Swapping residues in a nanobody against a DUF6678 family protein

The target is a DUF6678 family protein from Mesoflavibacter, possibly a single domain of it: MIQKKVVETLVDIINEFKCDVRLHWDCDTKIEVSQWDKWAIIPSDSYLELPSVGPVNISSCKVLEIKTKKTIVIGRLIEPKVIDYSEEIKELLFSNGIDFDFFNSIIKVKIH

The starting nanobody, numbered sequentially along the chain as the target is: EVQLVESGGGLVQAGGSLRLSCVASGIDVGKRLIAWYRQPPGNERDWVATIFKKFTGYADSVKGRFTVSRDNAKNTLYLQMNSLEPEDTATYYCWDRRNKIWGQGTLVTVSS

Co-folded model of the target and the binder:
């Protein structure tokens, strides 16, 4: 079971880097998976909240995926700028004792 | 050109305190992930603490005794070391993750 302090740290990191996230949670007899989304509001102690899903009880959450790359559209005829925060985010998770998997610029954190 | 210059090392008795400084040029410490590492005599460098904006993290061996902080106006990081033990004897370095640049180090010797 993930600790409240860890969830607070994850939310702070995601908000600081404005990362896209994708949430996996238990819904009755199956695991639901959100779209890639940004936080609509700051999640509470008991819930994680995405605009496309609304609040989800933390006790039901299984995996939080975090995109570590951002694409910034400059113009229609200009190549988008890609900013990669993978190293910073991985170090912050490590520095706070948060276990994660990393593959293809996606961090996965097991919640439950 | 990015440079990091550590200072404040010296000889201190066990139980004492010392504050190290890391003065940066060529980067804005308020916008960078900077870490403190230490290298005990005859050993590899060990992670000590990390700071990025409001986020901090500490190795278990120093948690509660060391505090990392930053003064953006002076473009300087600090490592406040309290309750020093002989095992804290090492050369202390700051590290800029993005540029992979080390400082020259400052020696801390803790006598019993």

All the structures and changes in binding described here come from prediction rather than measurement.

Computed for F55I: much tighter binding to the target. The binder's Phe55, in CDR2, rests against the target's Asp12, Ile13, Glu16 and Leu92. Isoleucine keeps all of these except Glu16. It is still hydrophobic, and its smaller, branched side chain probably fits beside Ile13 and Leu92 more comfortably than a ring does. This mutant becomes the parent sequence, the best design so far, on which the next swap is made.

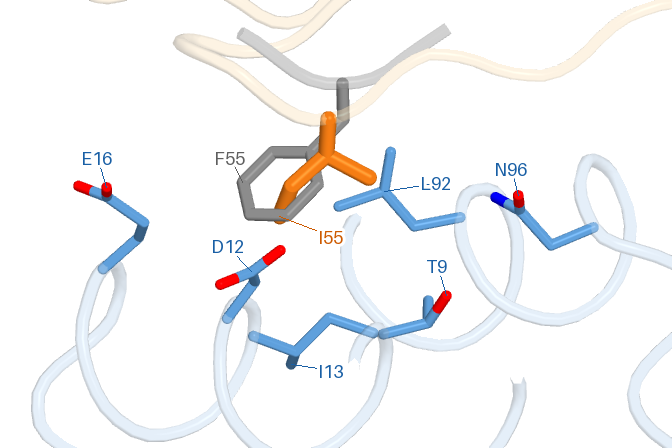
F55I, with the old side chain in gray, the new one in orange and target residues, including Asp12, Ile13, Glu16 and Leu92, in blue. The close-ups each come from a single predicted structure, whose polar contacts are dashed; some don't hold up in repeat predictions, and the text doesn't count them.

Mutant K53H, assessed against the target, shows a predicted loss in affinity. Lys53 in CDR2 lies along the target's Glu16 and forms a salt bridge with it. Histidine still touches Glu16 but offers a hydrogen bond instead. Elsewhere, the binder's Ile55 reaches Glu16, while its Arg97 stops pressing against the target's Glu91. A mostly neutral histidine is likely a poorer partner for a carboxylate, and Lys53 stays.

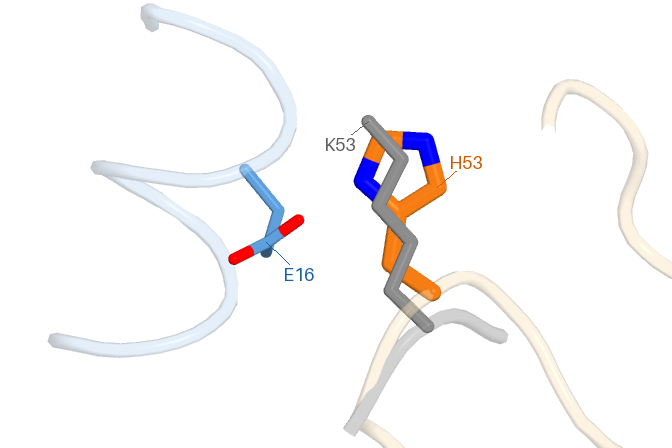
K53H beside the target's Glu16.

The binder bearing G57R is predicted to stick far worse than the parent sequence. Gly57 in CDR2 only grazes the target's Ser95 and Asn96. With arginine there, the complex cannot be modelled reliably, so there are no new contacts to read. There may be no room for a long side chain, or the backbone may need glycine's flexibility. The swap is dropped.

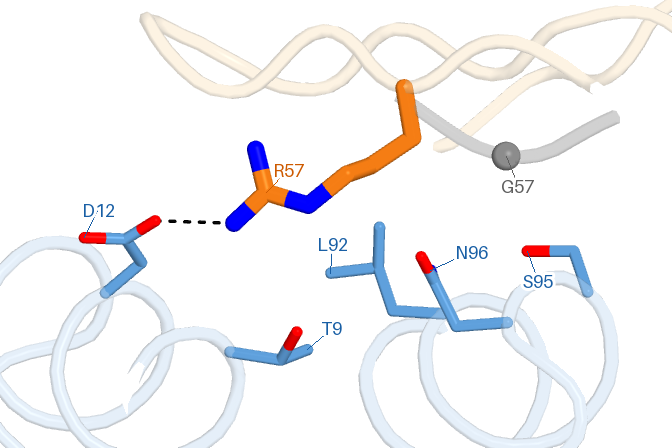
G57R near the target's Leu92, Ser95 and Asn96.

My read on the prediction for L33W: probably a loss in affinity. Leu33 in CDR1 sits against Glu88, Glu91 and Leu92 on a target helix, and tryptophan touches the same residues. Its neighbors fare less well. Although the binder's Ile55 gains Glu16, Phe52 loses Leu92, Arg97 no longer leans on Glu91, and Arg98 loses its salt bridge to Glu88. The bulky ring seems to crowd them, so the parent sequence stands.

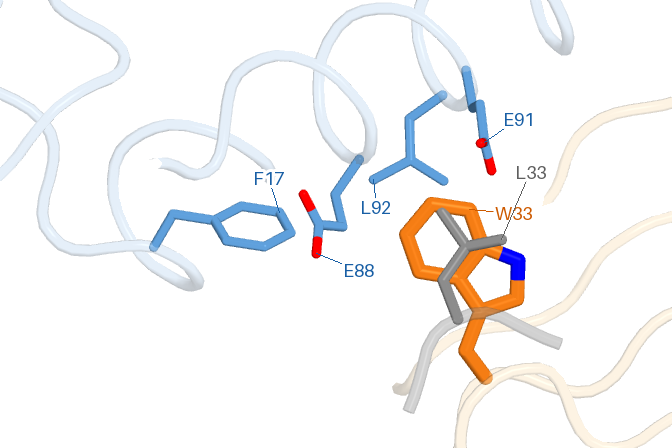
L33W among the target's Phe17, Glu88, Glu91 and Leu92.

Computed for Y58I: essentially unaltered binding. Position 58 in CDR2 hardly reaches the target's Ser95 as either tyrosine or isoleucine, which suggests it contributes little. The binder's Arg97 loses its close fit against the target's Glu91, at no evident cost. The swap is not kept.

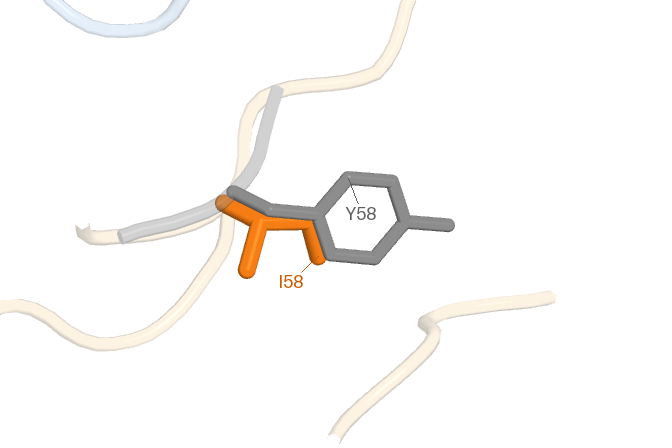
Y58I, with no target residue near enough to be drawn.

Mutant K54S comes out with a predicted loss in affinity. Lys54 in CDR2 lies against the target's Asp12 and pairs with its charge. Serine gives that up and hydrogen-bonds to the target's Glu16 instead. A short, neutral side chain apparently cannot replace the salt bridge on this acidic helix, so Lys54 remains.

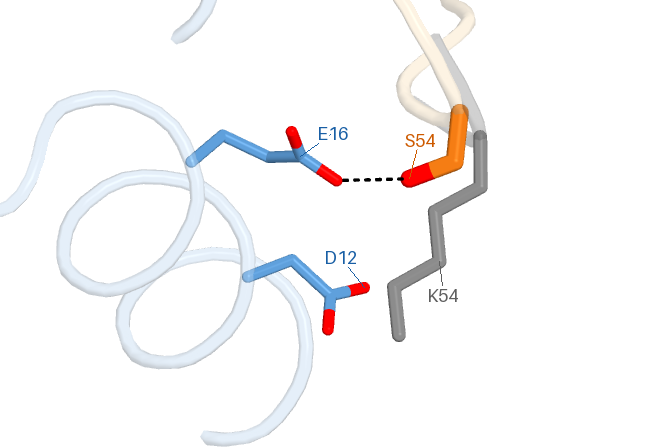
K54S with the target's Asp12 and Glu16.

The binder bearing L33V is expected to hold the target better than the parent sequence does. Valine meets the same target residues as leucine: Glu88, Glu91 and Leu92. The gains appear next door, where the binder's Thr50 now nestles against the target's Glu91 and its Phe52 against Glu16. A smaller side chain at 33 may let these neighbors settle closer. The parent sequence now carries F55I+L33V.

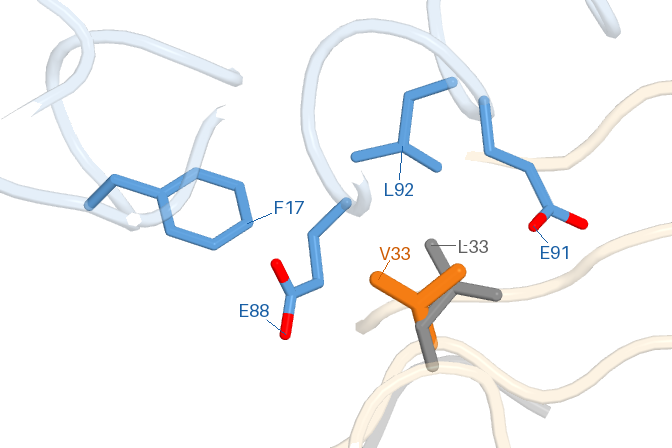
L33V facing the target's Phe17, Glu88, Glu91 and Leu92.

My read on V33I, as modelled: probably a loss in affinity. Isoleucine keeps the target's Glu88 and Leu92 but loses Glu91. The binder's Thr50 also lets go of Glu91, shifting its hydrogen bond to the target's Ser95, and Phe52 slips off Glu16. One extra methylene thus undoes the contacts that came with valine, which suggests that space here is tight. Val33 stays.

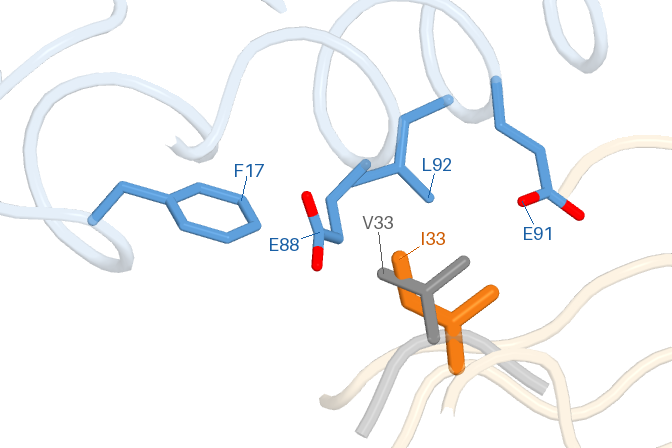
V33I next to the target's Phe17, Glu88, Glu91 and Leu92.

Computed for R97Y: about the same binding. In the current parent sequence, Arg97 in CDR3 lies across the target's Glu87 and Glu88 and forms a salt bridge with Glu91. Tyrosine contacts only Glu91, resting on it and hydrogen-bonding to it. The binder's Trp47 gains a hydrogen bond to Glu91 and Arg98 reaches the target's Tyr85, while Val33 loses Glu91 and Ile55 loses Ile13. These changes may roughly cancel, and the swap is set aside.

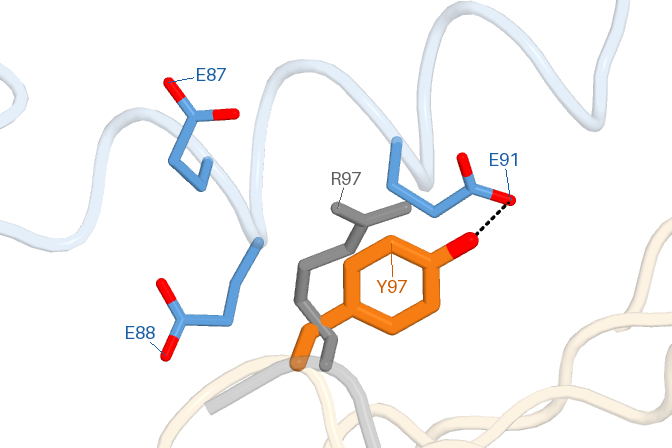
R97Y alongside the target's Glu87, Glu88 and Glu91.

Mutant F52I, modelled against the target, shows a large loss in affinity. Phe52 in CDR2 spans the target's Glu16, Phe17 and Leu92, touching both helices. With isoleucine, no trustworthy arrangement of the complex emerges. The broad aromatic ring probably fills a space that a shorter aliphatic group cannot, even though that same swap helps at position 55. Phe52 is retained.

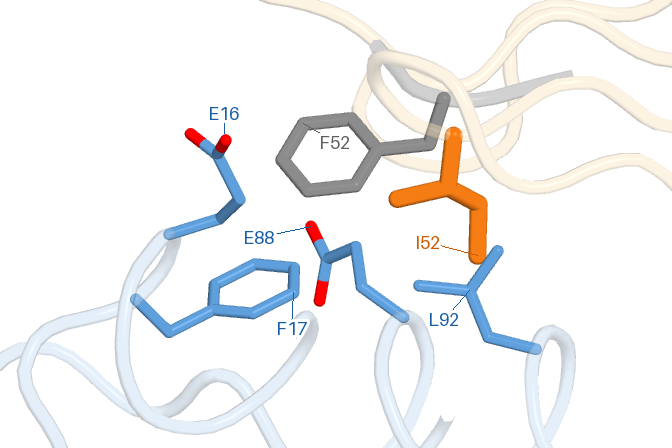
F52I laid onto the earlier design's pose, with the target's Glu16, Phe17, Glu88 and Leu92.

The binder bearing R98K is predicted to grip far more weakly than the parent sequence. Arg98 in CDR3 hydrogen-bonds to the backbone of the target's Asp84 and forms a salt bridge with Glu88. Lysine keeps the charge but makes neither interaction and merely brushes Glu88, and the binder's Arg97 loses the target's Glu87. Arginine's longer reach and flat guanidinium group are likely what let it engage both partners at once, so it stays.

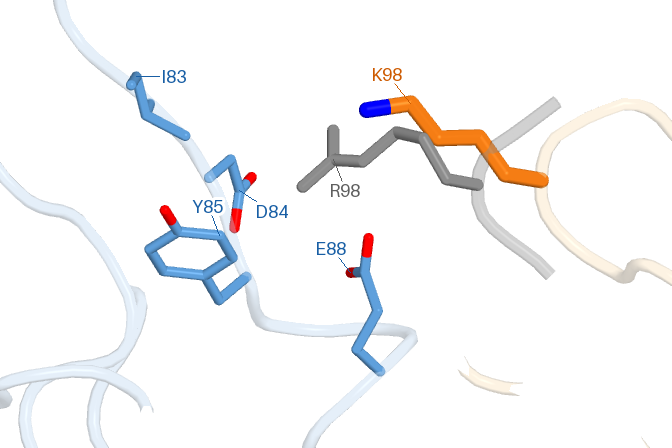
R98K near the target's Ile83, Asp84, Tyr85 and Glu88.

My read on the computed result for R97H: probably no real difference. Histidine rests against the target's Glu91 without arginine's salt bridge and leaves Glu87 and Glu88. The binder's framework residue Trp47 again picks up a hydrogen bond to Glu91. As with tyrosine, the salt bridge looks dispensable, and the parent sequence is unchanged.

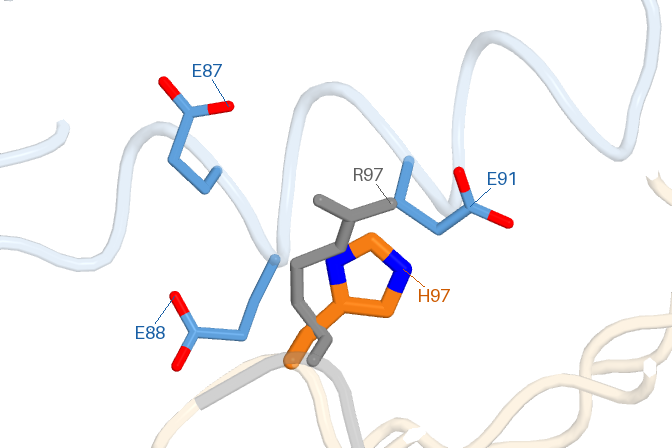
R97H with the target's Glu87, Glu88 and Glu91.

Computed for R97T: tighter binding. Threonine also gives up the salt bridge to the target's Glu91, but unlike the two rings it stays against Glu87 and Glu88. The binder's Arg98 gains contact with the target's Tyr85. That also happens with tyrosine at 97, so it cannot be the whole explanation. A compact side chain that preserves the fit against Glu87 and Glu88 may be what helps. The parent sequence becomes F55I+L33V+R97T.

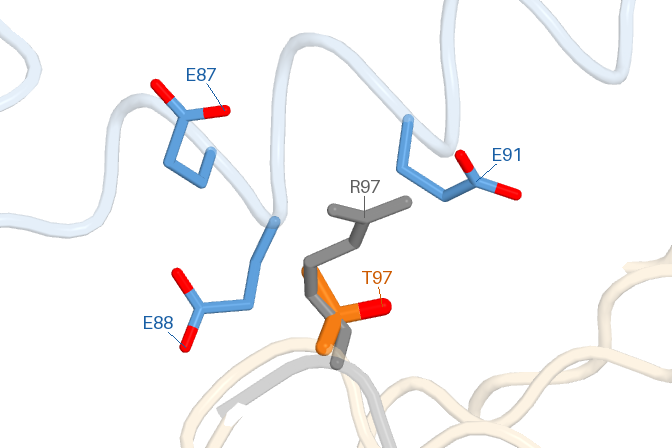
R97T beside the target's Glu87, Glu88 and Glu91.

Mutant V33L, which restores the starting residue, gives a predicted loss in affinity. Leucine touches the target's Glu88, Glu91 and Leu92 just as valine does, but the binder's Arg98 no longer lies snugly against Glu88. Once more, a larger residue at 33 seems to disturb a neighbor, and valine is kept.

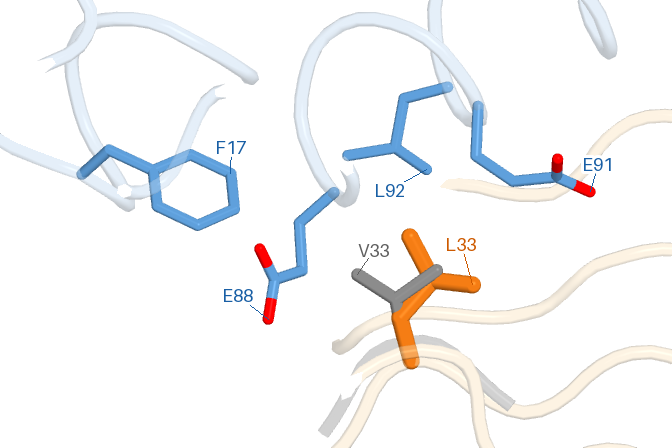
V33L among the target's Phe17, Glu88, Glu91 and Leu92.

The binder bearing I55S is expected to stick far worse than the parent sequence. Serine abandons isoleucine's contacts with the target's Asp12, Ile13 and Leu92 and hydrogen-bonds to Asn96 instead. The adjacent binder residue, Lys54, loses its hold on Asp12, salt bridge included. Ile55 therefore seems both to cover a hydrophobic patch and to position its neighbor. The swap is discarded.

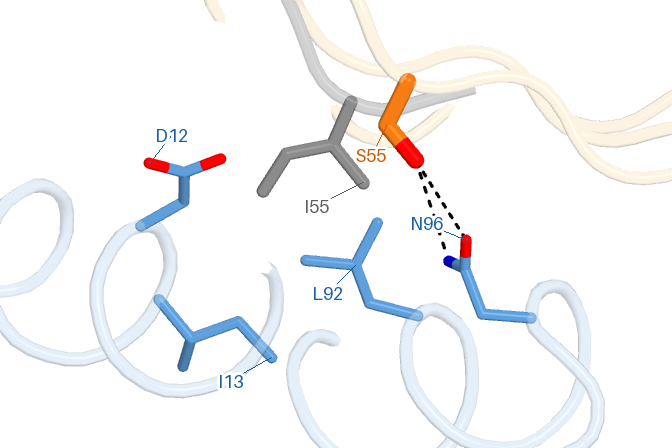
I55S with the target's Asp12, Ile13, Leu92 and Asn96.

My read on the prediction for I55N: probably a large loss in affinity. Asparagine is closer to isoleucine in size, yet it behaves like serine, trading the target's Asp12, Ile13 and Leu92 for a hydrogen bond to Asn96. The binder's Lys54 again parts from Asp12. This points to polarity, and not just small size, as the problem. Ile55 stays.

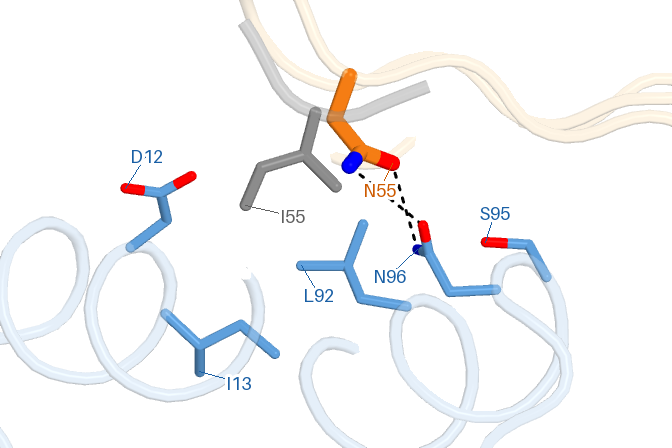
I55N near the target's Asp12, Ile13, Leu92, Ser95 and Asn96.

Computed for T56S: binding about unchanged. Thr56 in CDR2 makes only glancing contact with the target's Asn96, and so does serine. The lost methyl group appears to do little at this edge of the interface, and the swap is not carried forward.

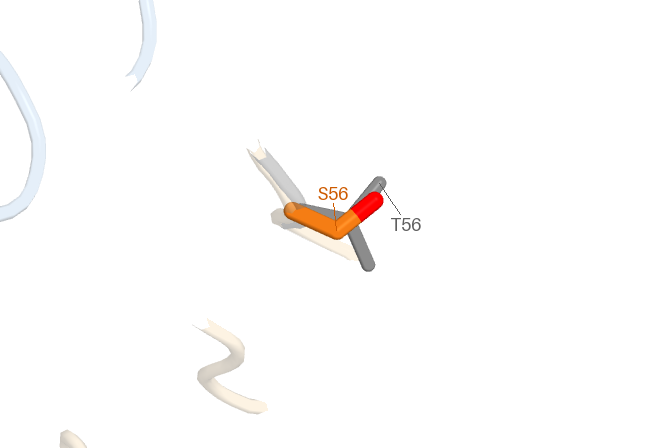
T56S, with no target residue close enough to be drawn.

The best design overall is F55I+L33V+R97T, which has a confidently modelled interface and is predicted to bind far better than the starting nanobody. Its sequence is: EVQLVESGGGLVQAGGSLRLSCVASGIDVGKRVIAWYRQPPGNERDWVATIFKKITGYADSVKGRFTVSRDNAKNTLYLQMNSLEPEDTATYYCWDTRNKIWGQGTLVTVSS

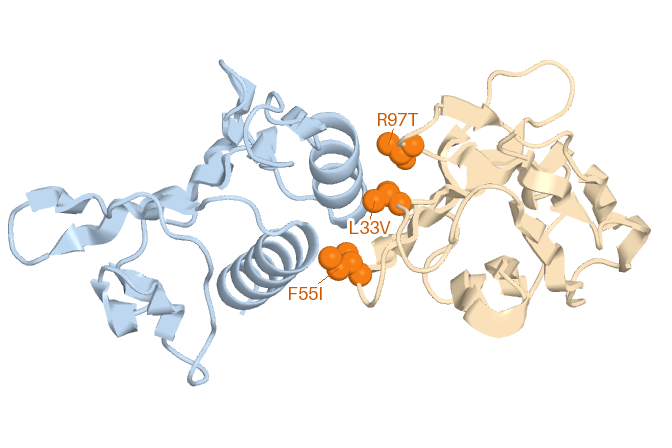
The whole final complex, with the target in pale blue, the binder in pale orange and the side chains that differ from the start as orange spheres.

The predictions favor a binder that covers the target's hydrophobic Ile13, Phe17 and Leu92 and meets the surrounding acids with well-placed positive charges. On the binder, that means an aromatic ring at 52 against Phe17 and Leu92, and a branched hydrophobe, isoleucine, at 55 against Ile13 and Leu92. Lysines at 53 and 54 pair with the target's Glu16 and Asp12, and arginine at 98 reaches both Glu88 and the Asp84 backbone. Compact residues do best at 33 and 97, where valine and threonine fit against the helix carrying Glu88. The binder's Trp47, against the target's Phe94 and Ser95, and its Thr50, hydrogen-bonded to Glu91, complete the interface, though neither is tested by a swap.

The same predictions argue against polar residues at binder position 55, anything larger than valine at 33, isoleucine at 52, arginine in place of Gly57, uncharged replacements for the two lysines, and lysine at 98. Positions 56 and 58 tolerate the swaps tried but gain nothing. Acidic as this surface is, a salt bridge is not always the best option, since position 97 is predicted to do better with a small neutral side chain.